Biochemist: We have a nanobody and its target, a DUF7344 domain-containing protein from Halobacteria.

The target sequence is MSFNSPNEQKWAERWDQLFDVLSAEPRREIIISLRDAPPDQRVPLPDAAESPNQSMDSETLAIKLRHHHLPKLADVGYVHWESEPFCAQRGPNFAEAEFIVEKVFESIEEIPDSLLKNCRVLGELGADD

The starting design is EVQLVESGGGVVQPGGSLRLSCAASGFTLKGYNMAWYRQAAGIERELIASITIGGITDYVDSVKGRFTISRDNSENTMYLQMNSLRAEDTGLYYCARLSYRHMTPSYWGQGTLVTVSS

A model of the two together, with the target as the first chain:
Amino acid sequence: MSFNSPNEQKWAERWDQLFDVLSAEPRREIIISLRDAPPDQRVPLPDAAESPNQSMDSETLAIKLRHHHLPKLADVGYVHWESEPFCAQRGPNFAEAEFIVEKVFESIEEIPDSLLKNCRVLGELGADD
Amino acid sequence: EVQLVESGGGVVQPGGSLRLSCAASGFTLKGYNMAWYRQAAGIERELIASITIGGITDYVDSVKGRFTISRDNSENTMYLQMNSLRAEDTGLYYCARLSYRHMTPSYWGQGTLVTVSS
């Protein structure tokens, strides 16, 4: 029988939430945009969520951001956002998401080729484009 | 607090060499795209060399073959080795931390002066 104390269960749920947040490209793009900006700076939307290699319909992206992606980021405390002006900023728990992005970027040369070739952001930053 | 501190500037004769350093603190240099800019009197800062997170380097034509950007991640420091210096290389040299999306400066150092004169 495995023991899961309340603290261990909350710990596992935080990791699940973290990876769930990171499972969508627009959410990853917002986190990266905020990481690059000074901590108190707001970043404009939908620009901060756009993929470098994909010309997405801005109206469609903005709808998905408002109704799905931004609420999801806000629920875990990673991002605050506003509709007017349409922008995002770091939330109180942003460091959790930032940690993963930092480790990925610091280890770019160790990332398997299949992930680099299929990831536009990582492919542009790495040695093999 | 993010800080970039340049050093190594000075006065040198044409054909000489200098090595500039940019000491970074408040972030891990390896995780960011970085660049050197230079500013001659009365001119806007111009990008002269960049290095990506993965180590890919790029240079403007006027310094290609003479300047080398590099970094030492264990010292959290970026360098610019400048060889075969010319009078037109005179200026204030800045290091910068770049955004990933547009490769534009988010943070600047204070600059170090390089003077190439006979």

How does it sit?

Structural biologist: Every structure here comes from a model, and every effect on binding is computed from those structures, not measured. Numbering is sequential along each chain, not by an antibody scheme.

The site is largely helical and acidic. In the binder's CDR1, Thr28 and Lys30 lie against target Glu106, while Gly31 and Tyr32 meet target Arg35. In CDR2, Ile53 rests on target Phe105, Ile108 and Leu125. In CDR3, Tyr100 lies among target Ile32, Asp36 and Val121, Arg101 forms salt bridges with target Glu29 and Asp47, and Tyr107 covers target Pro38. This design is our first template, meaning the best so far, on which each variant is built.

Biochemist: Take Y100I with Y107R. Besides its packing, Tyr100 hydrogen-bonds to target Glu29 and Asp36, and Tyr107 has that proline contact. Describe the predicted binding consequence.

Structural biologist: Decline, and a large one. The variant has no reliable placement on the target. Losing two aromatic rings probably costs packing, but I can't divide the blame between them.

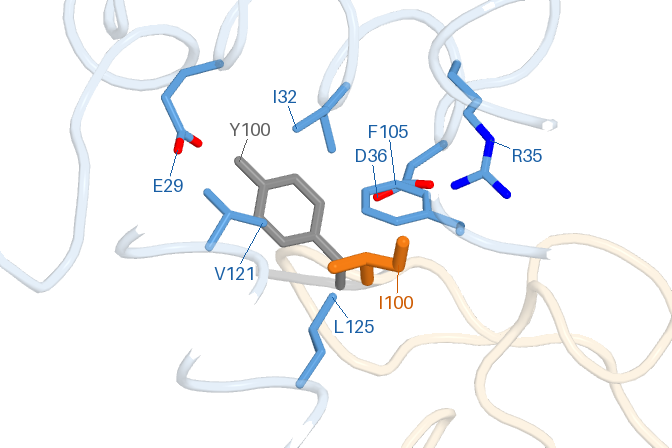
Y100I near target Glu29, Ile32, Asp36 and Val121, with the old side chain gray, the new one orange and target residues blue. Only one of the repeated predictions is pictured each time, with dashes for its possible hydrogen bonds; the description keeps to bonds found in a majority of the models.

Biochemist: G31F comes with Y107L. The Gly31 backbone hydrogen-bonds to target Arg35, and Tyr107 covers target Pro38. Which direction does the predicted affinity move?

Structural biologist: Sharply downward, with no trustworthy pose. Phenylalanine may be too bulky for the glycine's place, or leucine may be a poor substitute for a flat ring.

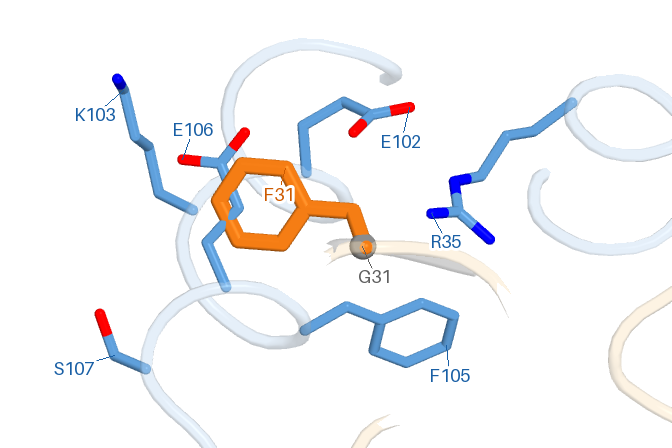
G31F, laid onto the template's pose, near target Arg35, Glu102, Phe105 and Glu106.

Biochemist: In CDR2, Ile56 only grazes target Gly126. Tell me whether I56F is expected to bind better or worse than the template.

Structural biologist: Neither; predicted binding looks about equal. Phe56 reaches target Leu125, Gly126 and Asp128, but packing so near the chain's end apparently adds little. The template stays.

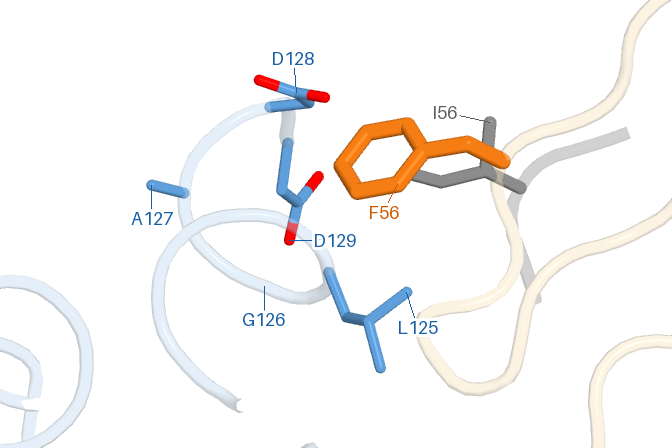
I56F beside target Leu125, Gly126 and Asp128.

Biochemist: I56G removes that same side chain, and comes with S106V in CDR3, where Ser106 hydrogen-bonds to the backbone of target Asp36. What is the predicted consequence?

Structural biologist: Improvement. Gly56 makes no lasting contact, while Val106 exchanges the hydrogen bond for packing against target Pro38. A nonpolar side chain plausibly suits the proline ring, though glycine might also help by relaxing CDR2. Both edits enter the template.

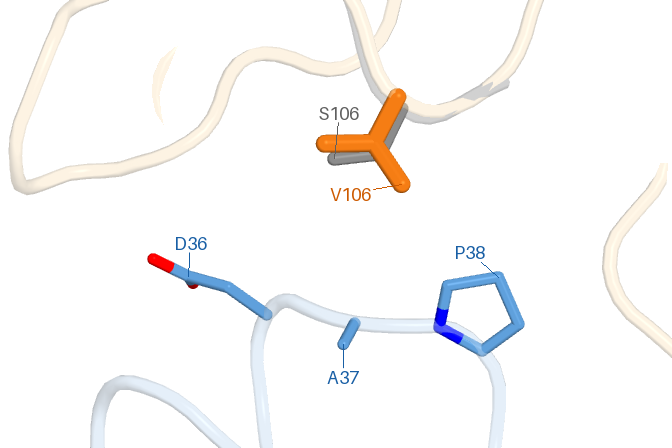
S106V beside target Asp36, Ala37 and Pro38.

Biochemist: Binder Lys30 lies against target Glu106, hydrogen-bonds to its backbone and forms a salt bridge with target Glu109. Which way does the computed affinity move with K30R?

Structural biologist: Nowhere much. Arg30 keeps the packing and salt bridge but loses the hydrogen bond, and binder Arg101 gains one to target Ser33. The two cations seem to serve about equally, and the template keeps lysine.

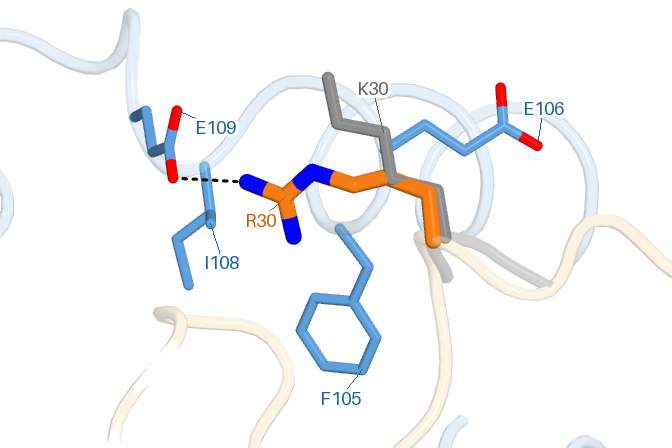
K30R beside target Glu106 and Glu109.

Biochemist: Y107V, by itself, replaces the CDR3 ring over target Pro38. Is predicted binding better or worse?

Structural biologist: Far worse, and the binder can't be placed with confidence. As a lone edit, this shows that position 107 matters. I infer that short, branched valine can't cover the proline as an aromatic face does.

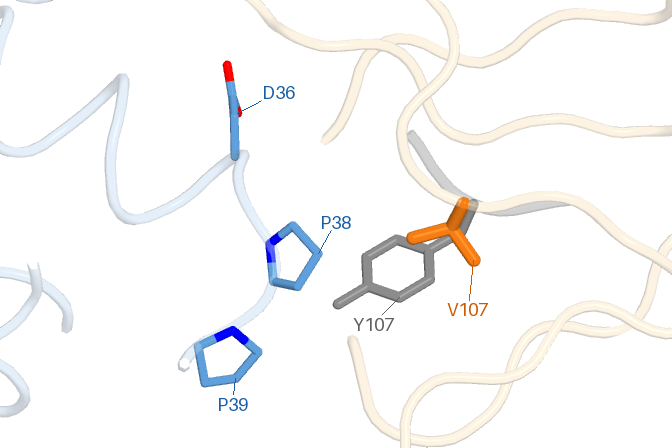
Y107V near target Asp36, Pro38 and Pro39.

Biochemist: Consider D58N with Y107F. Asp58, in CDR2, has no persistent partner on the target, and Tyr107 has Pro38. Sum up the predicted change in binding.

Structural biologist: None to speak of. Asn58 also stays clear and Phe107 still covers target Pro38, though binder Lys30 loses its hydrogen bond to target Glu106. That suggests the ring matters more than the hydroxyl at 107. Neither edit is kept.

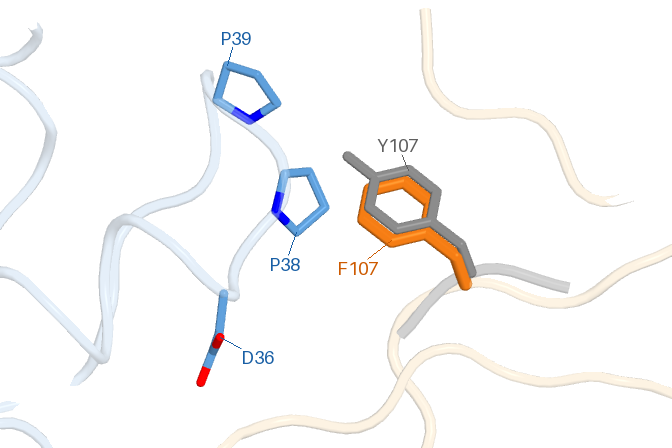
Y107F near target Pro38 and Pro39.

Biochemist: K30H replaces the lysine touching target Glu106 and Glu109. Where does the modelled affinity go?

Structural biologist: It stays about level, so lysine remains. His30 keeps the packing and hydrogen bond with target Glu106 but lacks the salt bridge to Glu109. That bridge appears dispensable, perhaps because water competes for both charges.

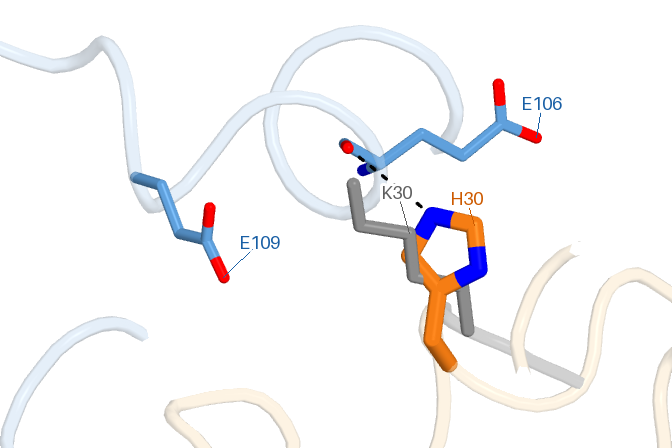
K30H beside target Glu106 and Glu109.

Biochemist: G54R is paired with S99T. Gly54, in CDR2, just brushes target Ile108, Glu109 and Leu125, and Ser99, in CDR3, rests on target Asp36. Is the prediction better or worse than for the template?

Structural biologist: Better, and both edits carry forward. Arg54 lies against target Ile108, and Thr99 stays on Asp36. Binder Arg101 gains target Pro52 while losing contact with Ala48 and hydrogen bonds to the Asp47 and Glu50 backbones. Arginine's hydrocarbon stem may fill space that glycine leaves empty, but either edit could be responsible.

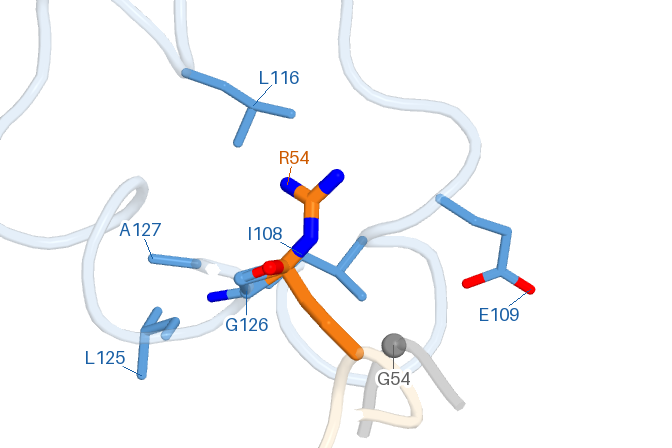
G54R near target Ile108, Glu109 and Leu125.

Biochemist: R54Y changes that new arginine resting on target Ile108. Give me the predicted consequence.

Structural biologist: Improvement. Tyr54 nestles against target Ile108, Leu122, Gly123 and Leu125, and hydrogen-bonds to the Leu122 and Gly123 backbones. Binder Tyr100 also picks up packing with target Val121. Tyrosine seems to suit this patch by offering a ring to nonpolar side chains and a hydroxyl to exposed backbone. This variant becomes the template.

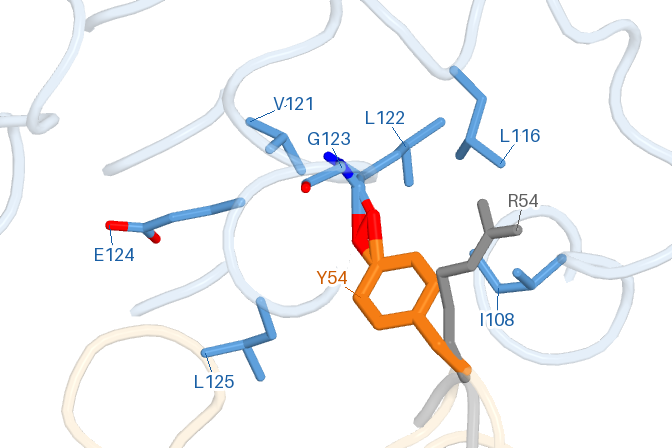
R54Y among target Ile108, Leu122, Gly123 and Leu125.

Biochemist: Now Y32R with I53R. Tyr32 lies along target Arg35 and hydrogen-bonds to Glu102, while Ile53 sits on target Phe105 and Ile108. Which direction does the expected affinity take?

Structural biologist: Steeply downward, and no dependable pose emerges. Burying a charge against the nonpolar patch under position 53 would be costly, and losing the ring at 32 may hurt too.

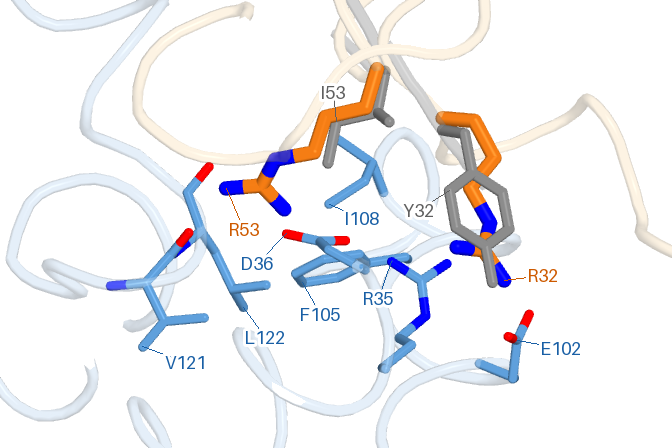
Y32R and I53R, laid onto the template's pose, near target Arg35, Glu102, Phe105 and Ile108.

Biochemist: Y54N with Y107V edits the tyrosine spanning target Ile108, Leu122, Gly123 and Leu125, and the one on target Pro38. Is computed binding better or worse?

Structural biologist: Much worse. The binder shifts, Asn54 scarcely reaches target Ile108, Val107 has no stable contact, and binder Val106 loses target Pro38. Y107V is already very damaging alone in an earlier template, so I can't say how much the asparagine adds.

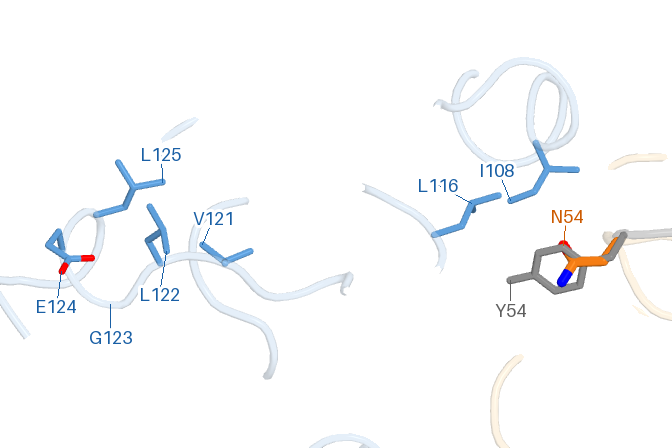
Y54N near target Ile108, Leu122, Gly123 and Leu125.

Biochemist: Y32R comes with T99N. Tyr32 touches target Arg35 and Glu102, and Thr99 touches target Asp36. In brief, what is the predicted consequence?

Structural biologist: A large decline. Asn99 stays against target Asp36. Arg32 forms salt bridges with target Asp36 and Glu102 and hydrogen-bonds to the Arg35 backbone, but it also lies against that arginine, bringing like charges close. Binder Arg101 trades target Pro52 for its earlier contacts. Repulsion and the missing ring may outweigh the new bridges, although T99N could contribute.

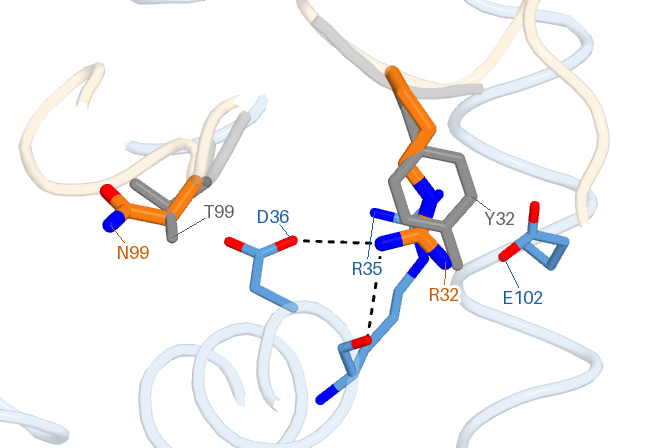
Y32R and T99N near target Arg35, Asp36 and Glu102.

Biochemist: In this template, Tyr100 lies against target Ile32, Phe105 and Val121. It hydrogen-bonds to the target's Val121 and Leu122 backbones and, through its own backbone, to Asp36. Which way does Y100D move the predicted affinity?

Structural biologist: Far downward. Asp100 keeps target Ile32 and the Asp36 bond and gains a salt bridge with target Lys117, but it loses the other contacts and sits near the like charge of target Glu29. Binder Ile53 and Tyr54 also lose some packing. A small anion probably can't replace a ring in this largely nonpolar pocket.

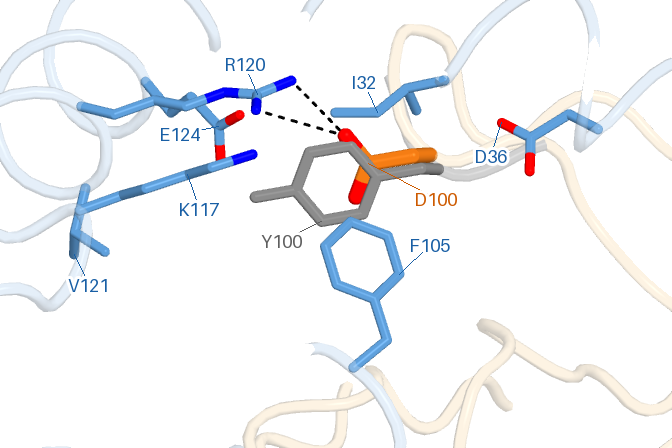
Y100D near target Ile32, Asp36, Phe105 and Lys117.

Biochemist: G31E with Y100I changes the glycine bonded to target Arg35 and that same pocket tyrosine. Should we expect better or worse binding?

Structural biologist: Far worse, by the prediction, with no credible pose to supply contacts that explain it. Glutamate might crowd the site or be repelled by the acidic helix, and isoleucine lacks tyrosine's reach and hydroxyl.

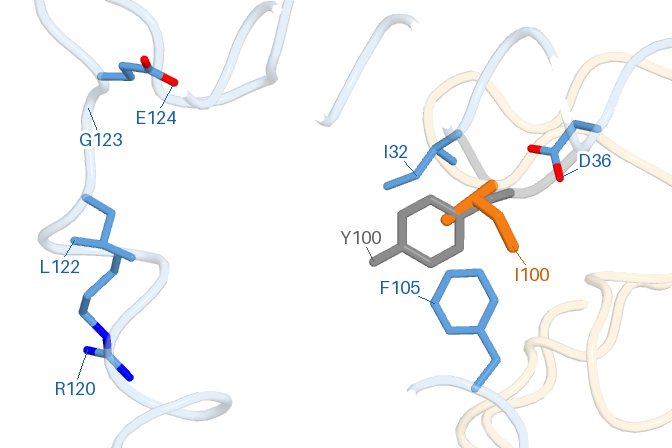
Y100I near target Ile32, Asp36, Phe105 and Leu122.

Biochemist: Take K30Y with Y100L. Lys30 engages target Glu106 and Glu109, and Tyr100 fills the pocket at target Ile32, Phe105 and Val121. What word fits the predicted effect?

Structural biologist: Decline, a severe one. Tyr30 only skims target Phe105 and Glu109. Leu100 keeps the pocket packing and the Asp36 bond, but not the hydrogen bonds to target Val121 and Leu122. Binder Arg101 rearranges and loses its bridge to target Glu29. Nonpolar packing alone may be insufficient at 100, though the losses at 30 could also explain it.

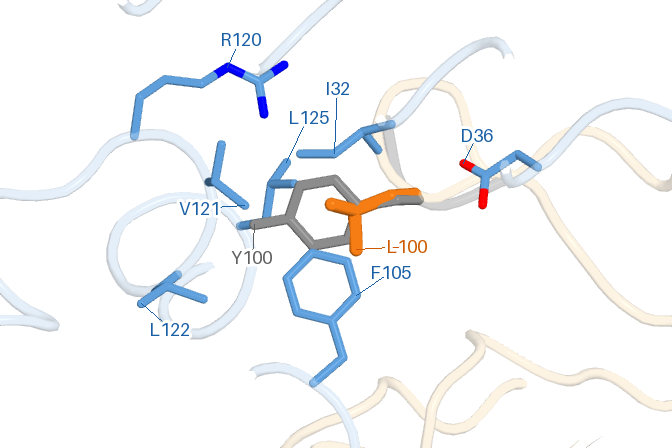
Y100L among target Ile32, Phe105, Val121 and Leu122.

Biochemist: Y32P with Y100W replaces the tyrosine along target Arg35 and the one in that pocket. Where does the computed affinity head?

Structural biologist: A long way down, and the binder's position is uncertain. Proline may distort CDR1 as well as removing the aromatic ring, and tryptophan may be too large for the pocket. The pair doesn't separate those possibilities.

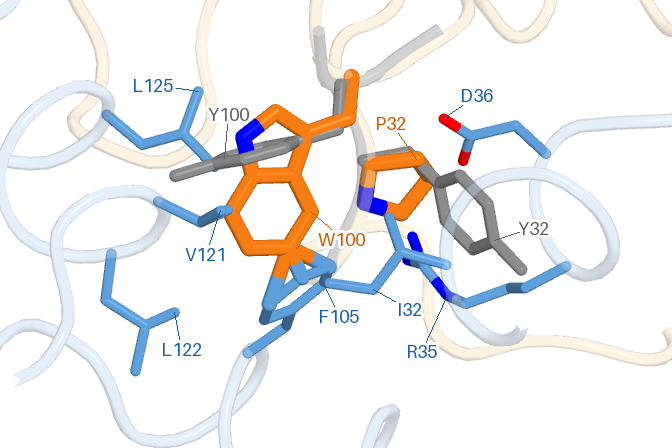
Y100W and Y32P near target Ile32, Arg35, Phe105 and Val121.

Biochemist: Y32L with Y100L puts leucine in place of the same tyrosines, beside target Arg35 and in the pocket. Is predicted binding better or worse than the template's?

Structural biologist: Much worse, without a convincing pose. Leucine keeps the nonpolar character, so I suspect that ring shape or hydrogen bonding matters at one or both positions.

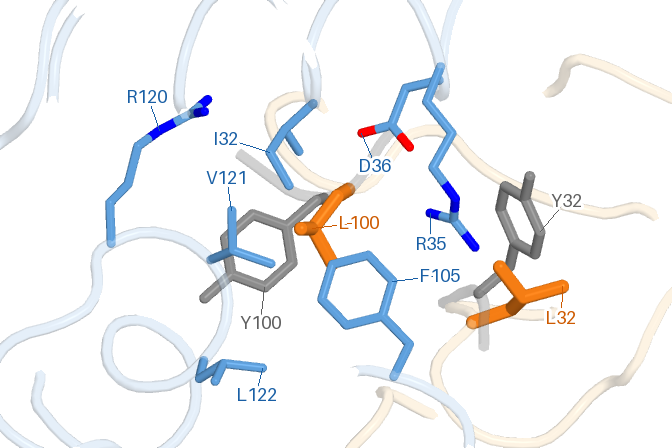
Y100L and Y32L near target Ile32, Arg35, Asp36 and Phe105.

Biochemist: Which design ranks highest overall?

Structural biologist: The template that R54Y produces, carrying G54Y, I56G, S99T and S106V relative to the start. It is predicted to bind far better than the starting design, with moderate confidence in the modelled interface.

Its sequence is EVQLVESGGGVVQPGGSLRLSCAASGFTLKGYNMAWYRQAAGIERELIASITIYGGTDYVDSVKGRFTISRDNSENTMYLQMNSLRAEDTGLYYCARLTYRHMTPVYWGQGTLVTVSS

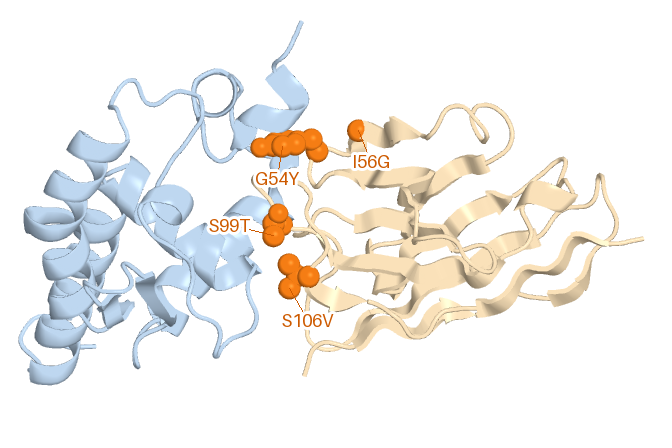
The whole final complex, with the target pale blue, the binder pale orange and side chains that differ from the start as orange spheres.

Biochemist: So what does this target want from a binder?

Structural biologist: The predictions favor aromatic rings on its nonpolar patches. Single edits give the clearest support to binder Tyr100 between target Ile32, Phe105 and Val121, binder Tyr54 against target Ile108 and Leu122, and binder Tyr107 on target Pro38. The first two also hydrogen-bond to the target's backbone, whereas phenylalanine appears sufficient at 107.

Paired edits argue, less firmly, for keeping the binder's small Gly31, aromatic Tyr32 and nonpolar Ile53, along with Gly56, Thr99 and Val106. Position 30 accepts lysine, arginine or histidine, and 56 seems tolerant too.

The predictions disfavor valine at 107 and aspartate at 100, and every variant that replaces Tyr32 or Tyr100 fares far worse. Be wary of putting a charge beside a like charge, even when it gains a salt bridge. Acidic as this surface is, the predictions favor well-fitted rings with hydrogen bonds around them.